Mutations at the interface of a nanobody with a Streptomyces DUF5133 protein

The site on this target, a DUF5133 domain-containing protein from Streptomyces, poses a problem of mixed chemistry. Its helices present leucine, valine and tyrosine side chains among threonines, arginines and acidic residues, so a binder must cover nonpolar surface while accommodating the polar groups around it. The binder here is a nanobody of 118 residues.

Target sequence: MLLPDANTVDRLLRHYRTQERSVLARPCDLSVRRRFEDTAYTLCVLMGERTAHEAVRAAERYVAQGPPAPTEALGGLAGS

Starting nanobody sequence: EVQLVESGGGLVQPGGSLTLSCAASGFTVSSDLMAWYRQAPGKKRELVAAINMEGYILYMDSVKGRFTISRDNAKNSVYLQMNSLRAEDTAVYYCARAGRRDGTRPSWGQGTLVTVSS

Here is the predicted structure of the unmutated complex.
């Protein structure tokens, strides 16, 4: 599965953090919690991780380090 | 049984428009992460657009502003409106339902060819 480009991952990560704030503001609202869980699942699927925690960390590294996965010029991480 | 049936592909001139449709059966499209992928000859399959259960929408940067993903829950269908088509958009386009952590496997349609050529 190919990862989206870094800008797309960054937008999803920002959306995830917005949803996280919504859960904190309304912790007993099941609709808010379900929307957050759906966004977390979306992030897990796109980053190829099993937990939201790992998916967030992977997304942060991906955005911070630039595009090691989606650029064909790097051919992976073989030092080119 | 899960089925995804794509339609709407064809030959168009640069700058033209097409609407791709994906009719789903065996599940409710609003209950899953739905996506359009494409694969050009000699290239890896890449995500084009996705819509999640809450209606959050993602696009790859090269199509943002030109393509629109949408969902019609009454018809249990997902659409990709493609405008301002370019030669680089030539590919086989696939509708997909993402897998779930409960072991549900991803489902794919058979693909529909879009060719953008003068």
């Amino acid at each position: 599965m190919l990862l989206p480009d870094a800008n797309t991952v960054d937008r999803l990560l920002r959306h995830y953090r917005t949803q996280e704030r919504s859960v904190l503001a309304r912790p007993c609202d099941l609709s808010v919690r379900r929307r957050f869980e759906d966004t977390a699942y979306t992030l897990c699927v796109l980053m190829g991780e099993r937990t939201a925690h790992e998916a967030v960390r992977a997304a942060e590294r991906y955005v911070a380090q630039g595009p090691p996965a989606p650029t064909e010029a790097l051919g992976g991480l073989a030092g080119s | 049984e899960v089925q995804l049936v794509e339609s709407g592909g064809g030959l168009v001139q640069p700058g033209g428009s097409l609407t791709l449709s994906c009719a789903a059966s065996g599940f409710t499209v609003s209950s899953d992460l739905m996506a359009w992928y494409r694969q050009a000859p000699g290239k890896k399959r890449e995500l084009v657009a996705a819509i999640n259960m809450e209606g959050y929408i993602l696009y790859m940067d090269s199509v943002k502003g030109r393509f629109t993903i949408s969902r019609d829950n009454a018809k249990n269908s997902v659409y990709l409106q493609m405008n301002s088509l370019r030669a680089e958009d030539t590919a086989v386009y696939y509708c997909a339902r993402a897998g779930r952590r409960d072991g549900t496997r991803p489902s794919w349609g058979q693909g529909t060819l879009v060719t953008v050529s003068s």

The structures and the effect of each mutation are inferred from computation, not measured. Numbering runs sequentially along each chain and follows no antibody scheme, and residues belong to the nanobody unless marked as the target's. Each candidate is made from, and compared with, the working design, which is the best so far and is initially the starting sequence.

The first candidate combines Leu58Tyr in CDR2 with Arg101Gln in CDR3. Leu58 rests against target Thr8 and Leu12, whereas Arg101 only grazes target Tyr41, Cys44 and Arg50. The predicted outcome is a loss of binding, and the nanobody cannot be placed reliably on the target. Tyrosine may be too large for position 58, but the effects of the two mutations cannot be separated.

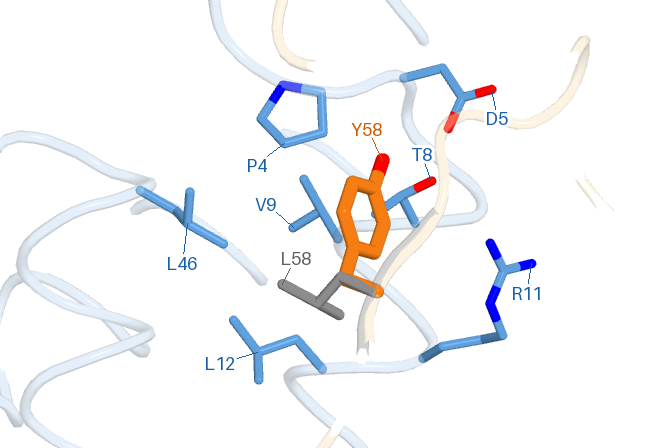
Leu58Tyr is laid onto the earlier pose near target Thr8, Leu12 and Leu46, with the old side chain gray, the new one orange and target residues blue. Here and below, any dashes link polar atoms that lie close in one sampled model; the description keeps to bonds found in a majority of the models.

Leu33Phe alters a CDR1 residue that lies against target Thr42 and Val45. It likely disfavors complex formation. No dependable pose emerges, but a rigid ring plausibly fits this patch of helix less well than branched leucine does.

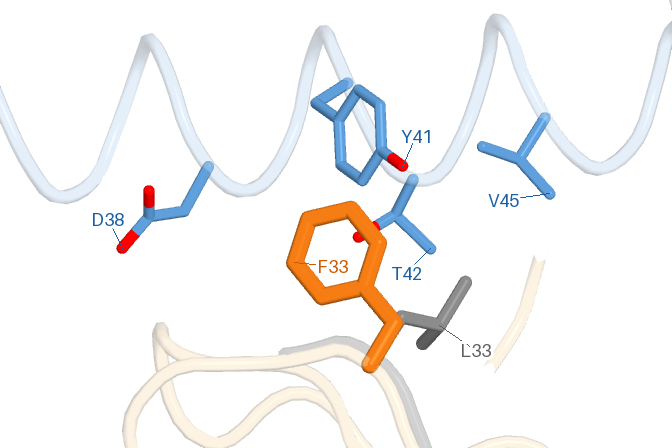
Leu33Phe is overlaid on the earlier pose beside target Tyr41, Thr42 and Val45.

Leu33Trp puts an indole ring in place of the same leucine, against target Thr42 and Val45. It would seem to leave predicted affinity lower. The arrangement of the complex is again uncertain, and the two aromatic variants together suggest that space here is limited.

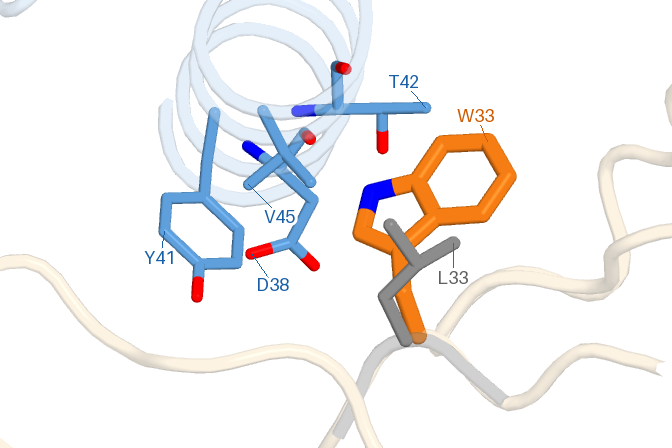
Leu33Trp is overlaid on the earlier pose beside target Asp38, Tyr41, Thr42 and Val45.

Asn52Asp converts the CDR2 amide that hydrogen-bonds to target Thr42 into a carboxylate. The computed outcome is a loss of binding, with no well-defined pose. Aspartate keeps the shape of asparagine, so the probable cause is the loss of a hydrogen-bond donor or the new negative charge near target Asp38.

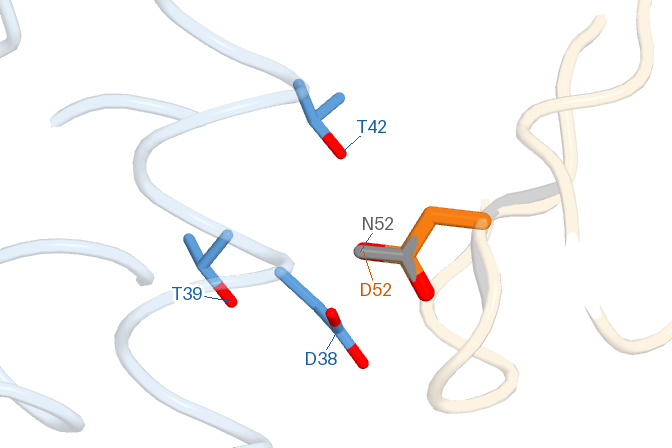
Asn52Asp is laid onto the earlier pose near target Asp38, Thr39 and Thr42.

Glu54Ser replaces a CDR2 glutamate that touches target Arg35 and Asp38, its charge close to that of the aspartate. The mutation likely favors complex formation by a large margin, and this candidate becomes the working design. Ser54 retains both contacts and hydrogen-bonds to target Asp38 through its backbone and its hydroxyl. Exchanging repulsion for hydrogen bonds probably explains the gain, which comes even though Tyr56 loses its bond to the backbone of target Arg11.

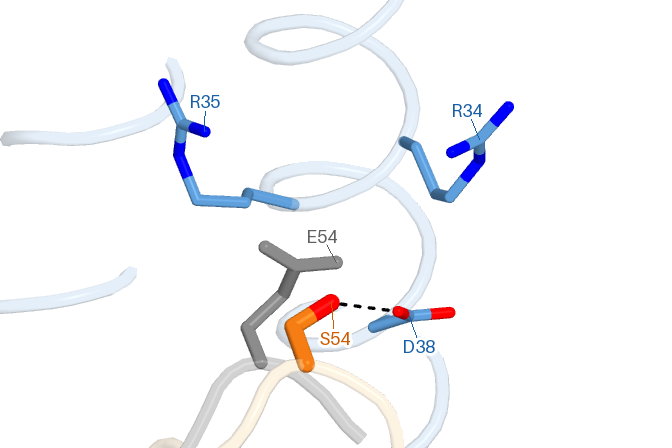
Glu54Ser is shown with target Arg34, Arg35 and Asp38.

The next candidate pairs Met53Phe with Arg101Gly. In the working design, Met53 lies against target Asp38 and Tyr41, and Arg101 both touches that tyrosine and makes a backbone hydrogen bond to it. The pair appears to leave predicted affinity far lower. Phe53 still touches target Asp38 and, along with Asn52, gains a hydrogen bond to it, while Gly101 keeps the backbone bond. Neither mutated residue packs against target Tyr41 any longer, which may account for the loss, although neither can be singled out.

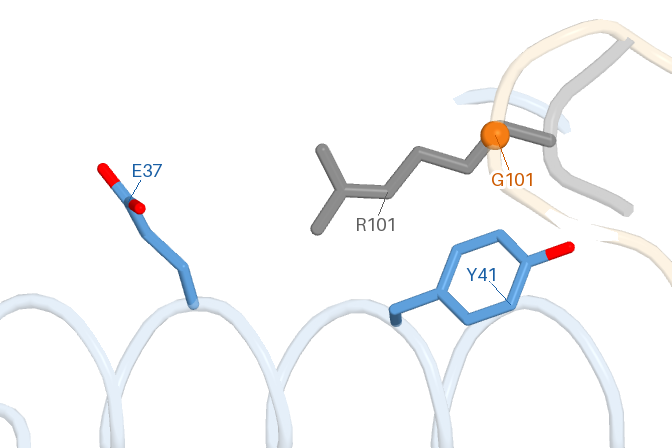
Arg101Gly is shown with target Glu37 and Tyr41.

Ser54Thr adds a methyl group to the serine that contacts target Arg35 and hydrogen-bonds to target Asp38. The modelled outcome is a loss of binding. Thr54 preserves these interactions and also reaches target Arg34, and Asn52 and Met53 gain hydrogen bonds to target Asp38. The contacts therefore do not explain the result.

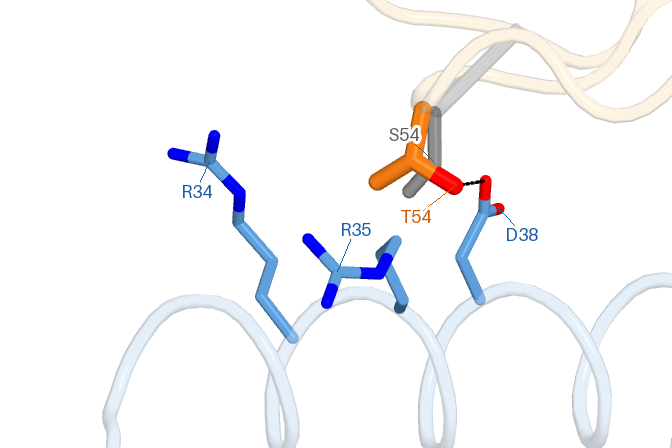
Ser54Thr is shown beside target Arg34, Arg35 and Asp38.

Asn52Gly removes the side chain that hydrogen-bonds to target Thr42. It is predicted to disfavor complex formation strongly, and no reliable pose is obtained. Glycine cannot supply that bond and may also loosen the loop. Taken with Asn52Asp, this suggests that the amide itself matters.

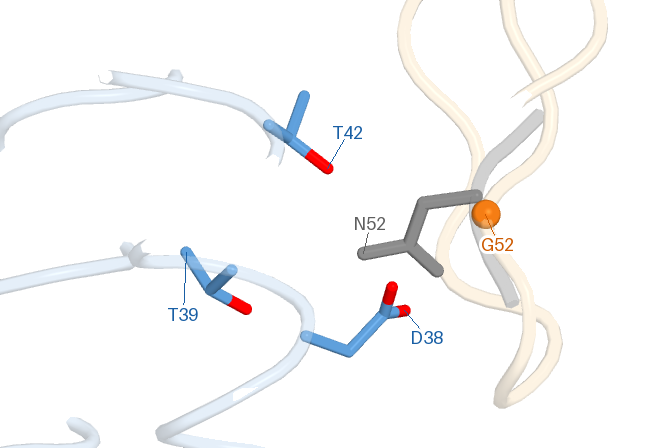
Asn52Gly is shown with target Asp38, Thr39 and Thr42.

Leu58Thr places a smaller, more polar residue where leucine meets target Thr8 and Leu12. It would seem to leave predicted affinity higher, and it joins Glu54Ser in the working design. Thr58 contacts target Leu46 instead. Elsewhere, Leu33 reaches target Tyr41, and target Leu2 trades its contact with Tyr37 for one with Lys44 and a backbone-to-backbone hydrogen bond with Arg45. The shorter side chain may let the nanobody settle more favorably against the target.

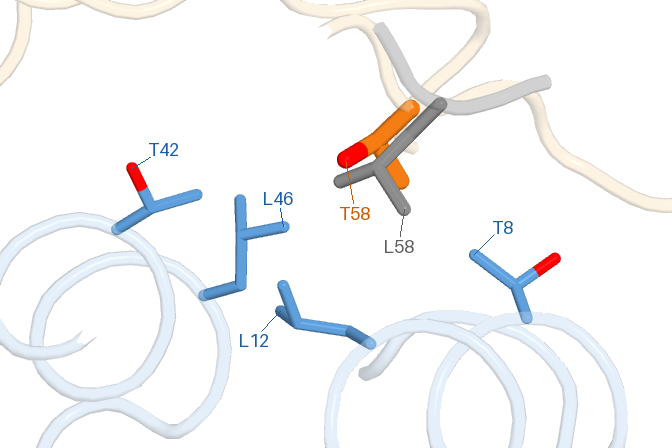
Leu58Thr is shown among target Thr8, Leu12, Thr42 and Leu46.

Tyr56Leu is next combined with the reversion Thr58Leu. Tyr56 rests on target Leu12 and His15, and Thr58 on target Leu46. The predicted outcome is no real change in binding, so the working design stands. The pose shifts, bringing Leu56 against target His15 and Thr39 and Leu58 against target Leu12, and Arg45 loses its backbone bond to target Leu2. Since threonine is preferred at 58 alongside Tyr56, Leu56 may be offsetting the reversion.

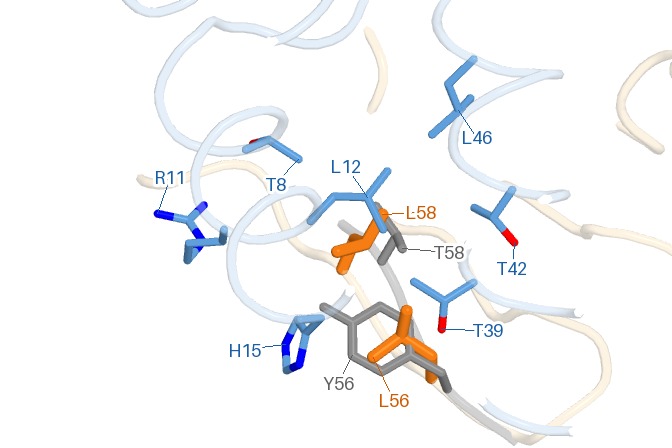
Tyr56Leu and Thr58Leu are shown with target Leu12, His15, Thr39 and Leu46.

Met53Ala trims the side chain that lies against target Asp38 and Tyr41. It likely leaves complex formation essentially unaffected, and the candidate is set aside. Ala53 makes only a glancing contact with target Asp38, which implies that the methionine's packing brings little net benefit.

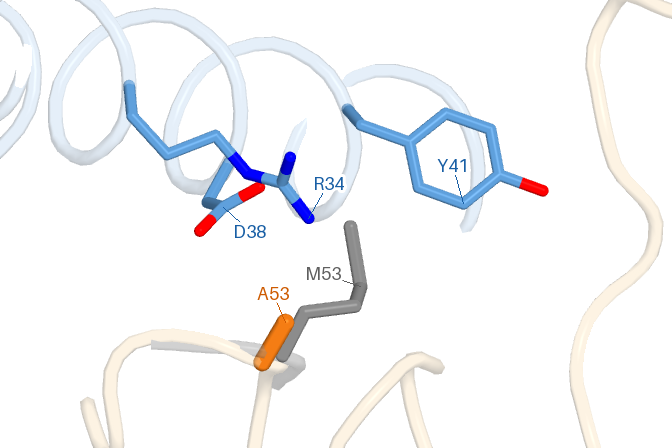
Met53Ala is shown with target Arg34, Asp38 and Tyr41.

Ser54Pro replaces the serine that touches target Arg35 and bonds to target Asp38 through both backbone and side chain. It appears to leave expected affinity far lower, with no trustworthy pose. Proline has neither a hydroxyl nor a backbone NH to offer the carboxylate, and its ring may also distort the loop.

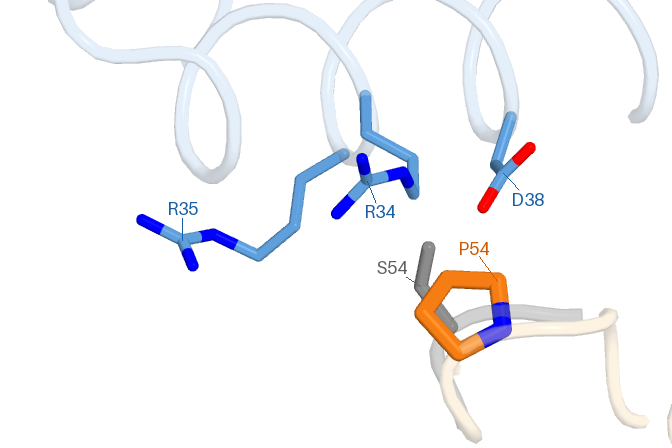
Ser54Pro is laid onto the earlier pose near target Arg34, Arg35 and Asp38.

Gly99Gln adds a side chain to a CDR3 residue whose backbone hydrogen-bonds to target Tyr41. The computed outcome is no real change in binding, and the mutation is not kept. The backbone bond persists, and the glutamine side chain apparently finds no partner.

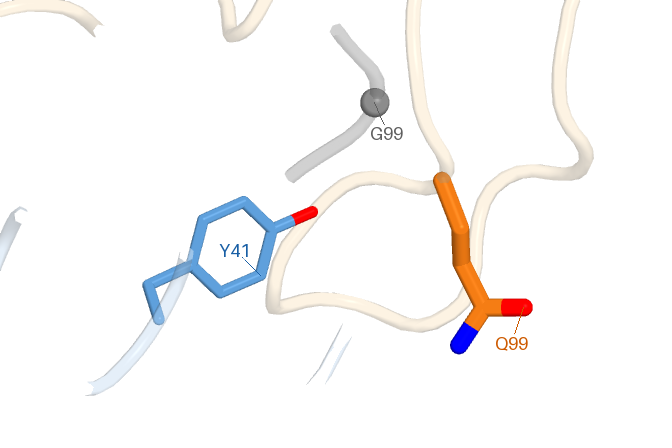
Gly99Gln is shown beside target Tyr41.

Another candidate joins Met53Ala with Gly99Ser. Met53 contacts target Asp38 and Tyr41, and the Gly99 backbone bonds to the same tyrosine. The pair likely favors complex formation, and both mutations enter the working design. Ala53 only brushes target Arg34 and Asp38, and Ser99 keeps the backbone bond. Target Tyr41 gains packing from Ala98 and Arg100 and a hydrogen bond from the Gly103 backbone, suggesting that CDR3 closes more snugly around it. Because Met53Ala alone is neutral, the gain seems to require Ser99, though whether serine would suffice without Ala53 is untested.

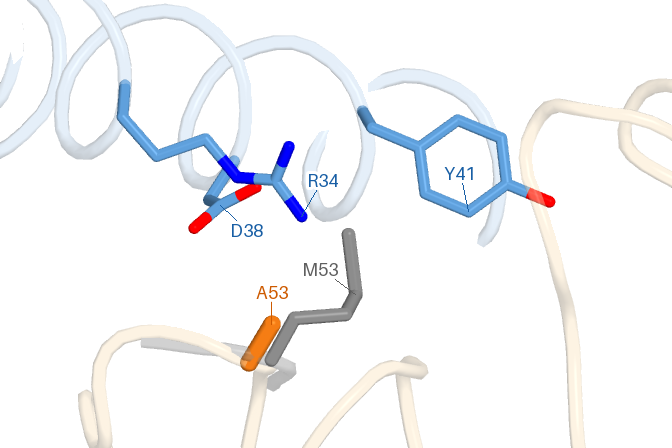
Met53Ala is shown in this candidate near target Arg34, Asp38 and Tyr41.

Ala98Trp greatly enlarges a CDR3 residue in contact with target Tyr41 and Val45. It would seem to leave predicted affinity about where it was, and alanine is retained. Trp98 touches the same two residues, so the added bulk appears to be accommodated without benefit.

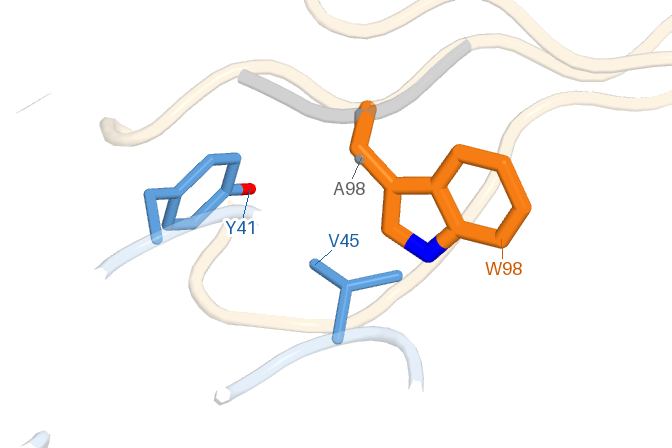
Ala98Trp is shown with target Tyr41 and Val45.

Leu33Phe is then paired with Ser54Asp. Leu33 now lies against target Tyr41, Thr42 and Val45, while Ser54 touches target Arg35 and hydrogen-bonds to target Asp38. The predicted outcome is a large loss of binding, and the complex has no dependable geometry. Both mutations may contribute, since phenylalanine at 33 is unfavorable in the starting design and aspartate returns a negative charge to the vicinity of target Asp38.

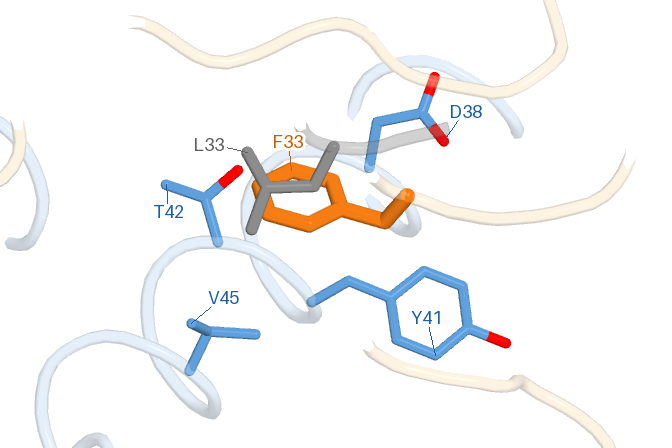
Leu33Phe is shown with target Asp38, Tyr41, Thr42 and Val45.

The best design of the series carries Met53Ala, Glu54Ser, Leu58Thr and Gly99Ser. It is predicted to bind far better than the starting sequence, and its interface is modelled with confidence.

Final nanobody sequence: EVQLVESGGGLVQPGGSLTLSCAASGFTVSSDLMAWYRQAPGKKRELVAAINASGYITYMDSVKGRFTISRDNAKNSVYLQMNSLRAEDTAVYYCARASRRDGTRPSWGQGTLVTVSS

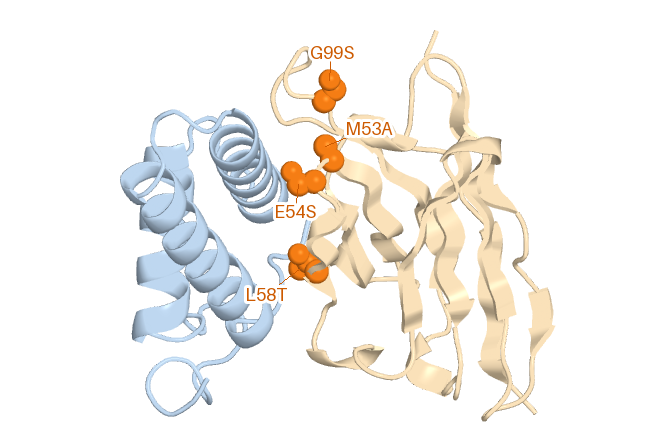
The whole final complex is shown with the target pale blue, the nanobody pale orange and the side chains that differ from the start as orange spheres.

The predictions favor a binder that meets the target helix from Asp38 to Val45 with compact side chains and neutral hydrogen-bond donors. Position 54 does best with serine facing target Asp38, where even threonine falls short. Position 52 calls for the asparagine amide at target Thr42, and position 33 for aliphatic leucine against target Tyr41, Thr42 and Val45. CDR3 surrounds target Tyr41 with packing and backbone hydrogen bonds, most favorably with Ser99 accompanied by Ala53. Threonine is preferred at 58 when Tyr56 covers target Leu12 and His15.

The framework extends the modelled interface, with Tyr37 and Lys44 to Leu47 along the target's N-terminus and Asp61 in a salt bridge with target Arg11, although no candidate tests these positions. Extra bulk, as tryptophan at 98 or glutamine at 99, brings no predicted benefit. The predictions weigh against aromatic rings at 33, acidic residues at 52 or 54, glycine at 52 and proline at 54.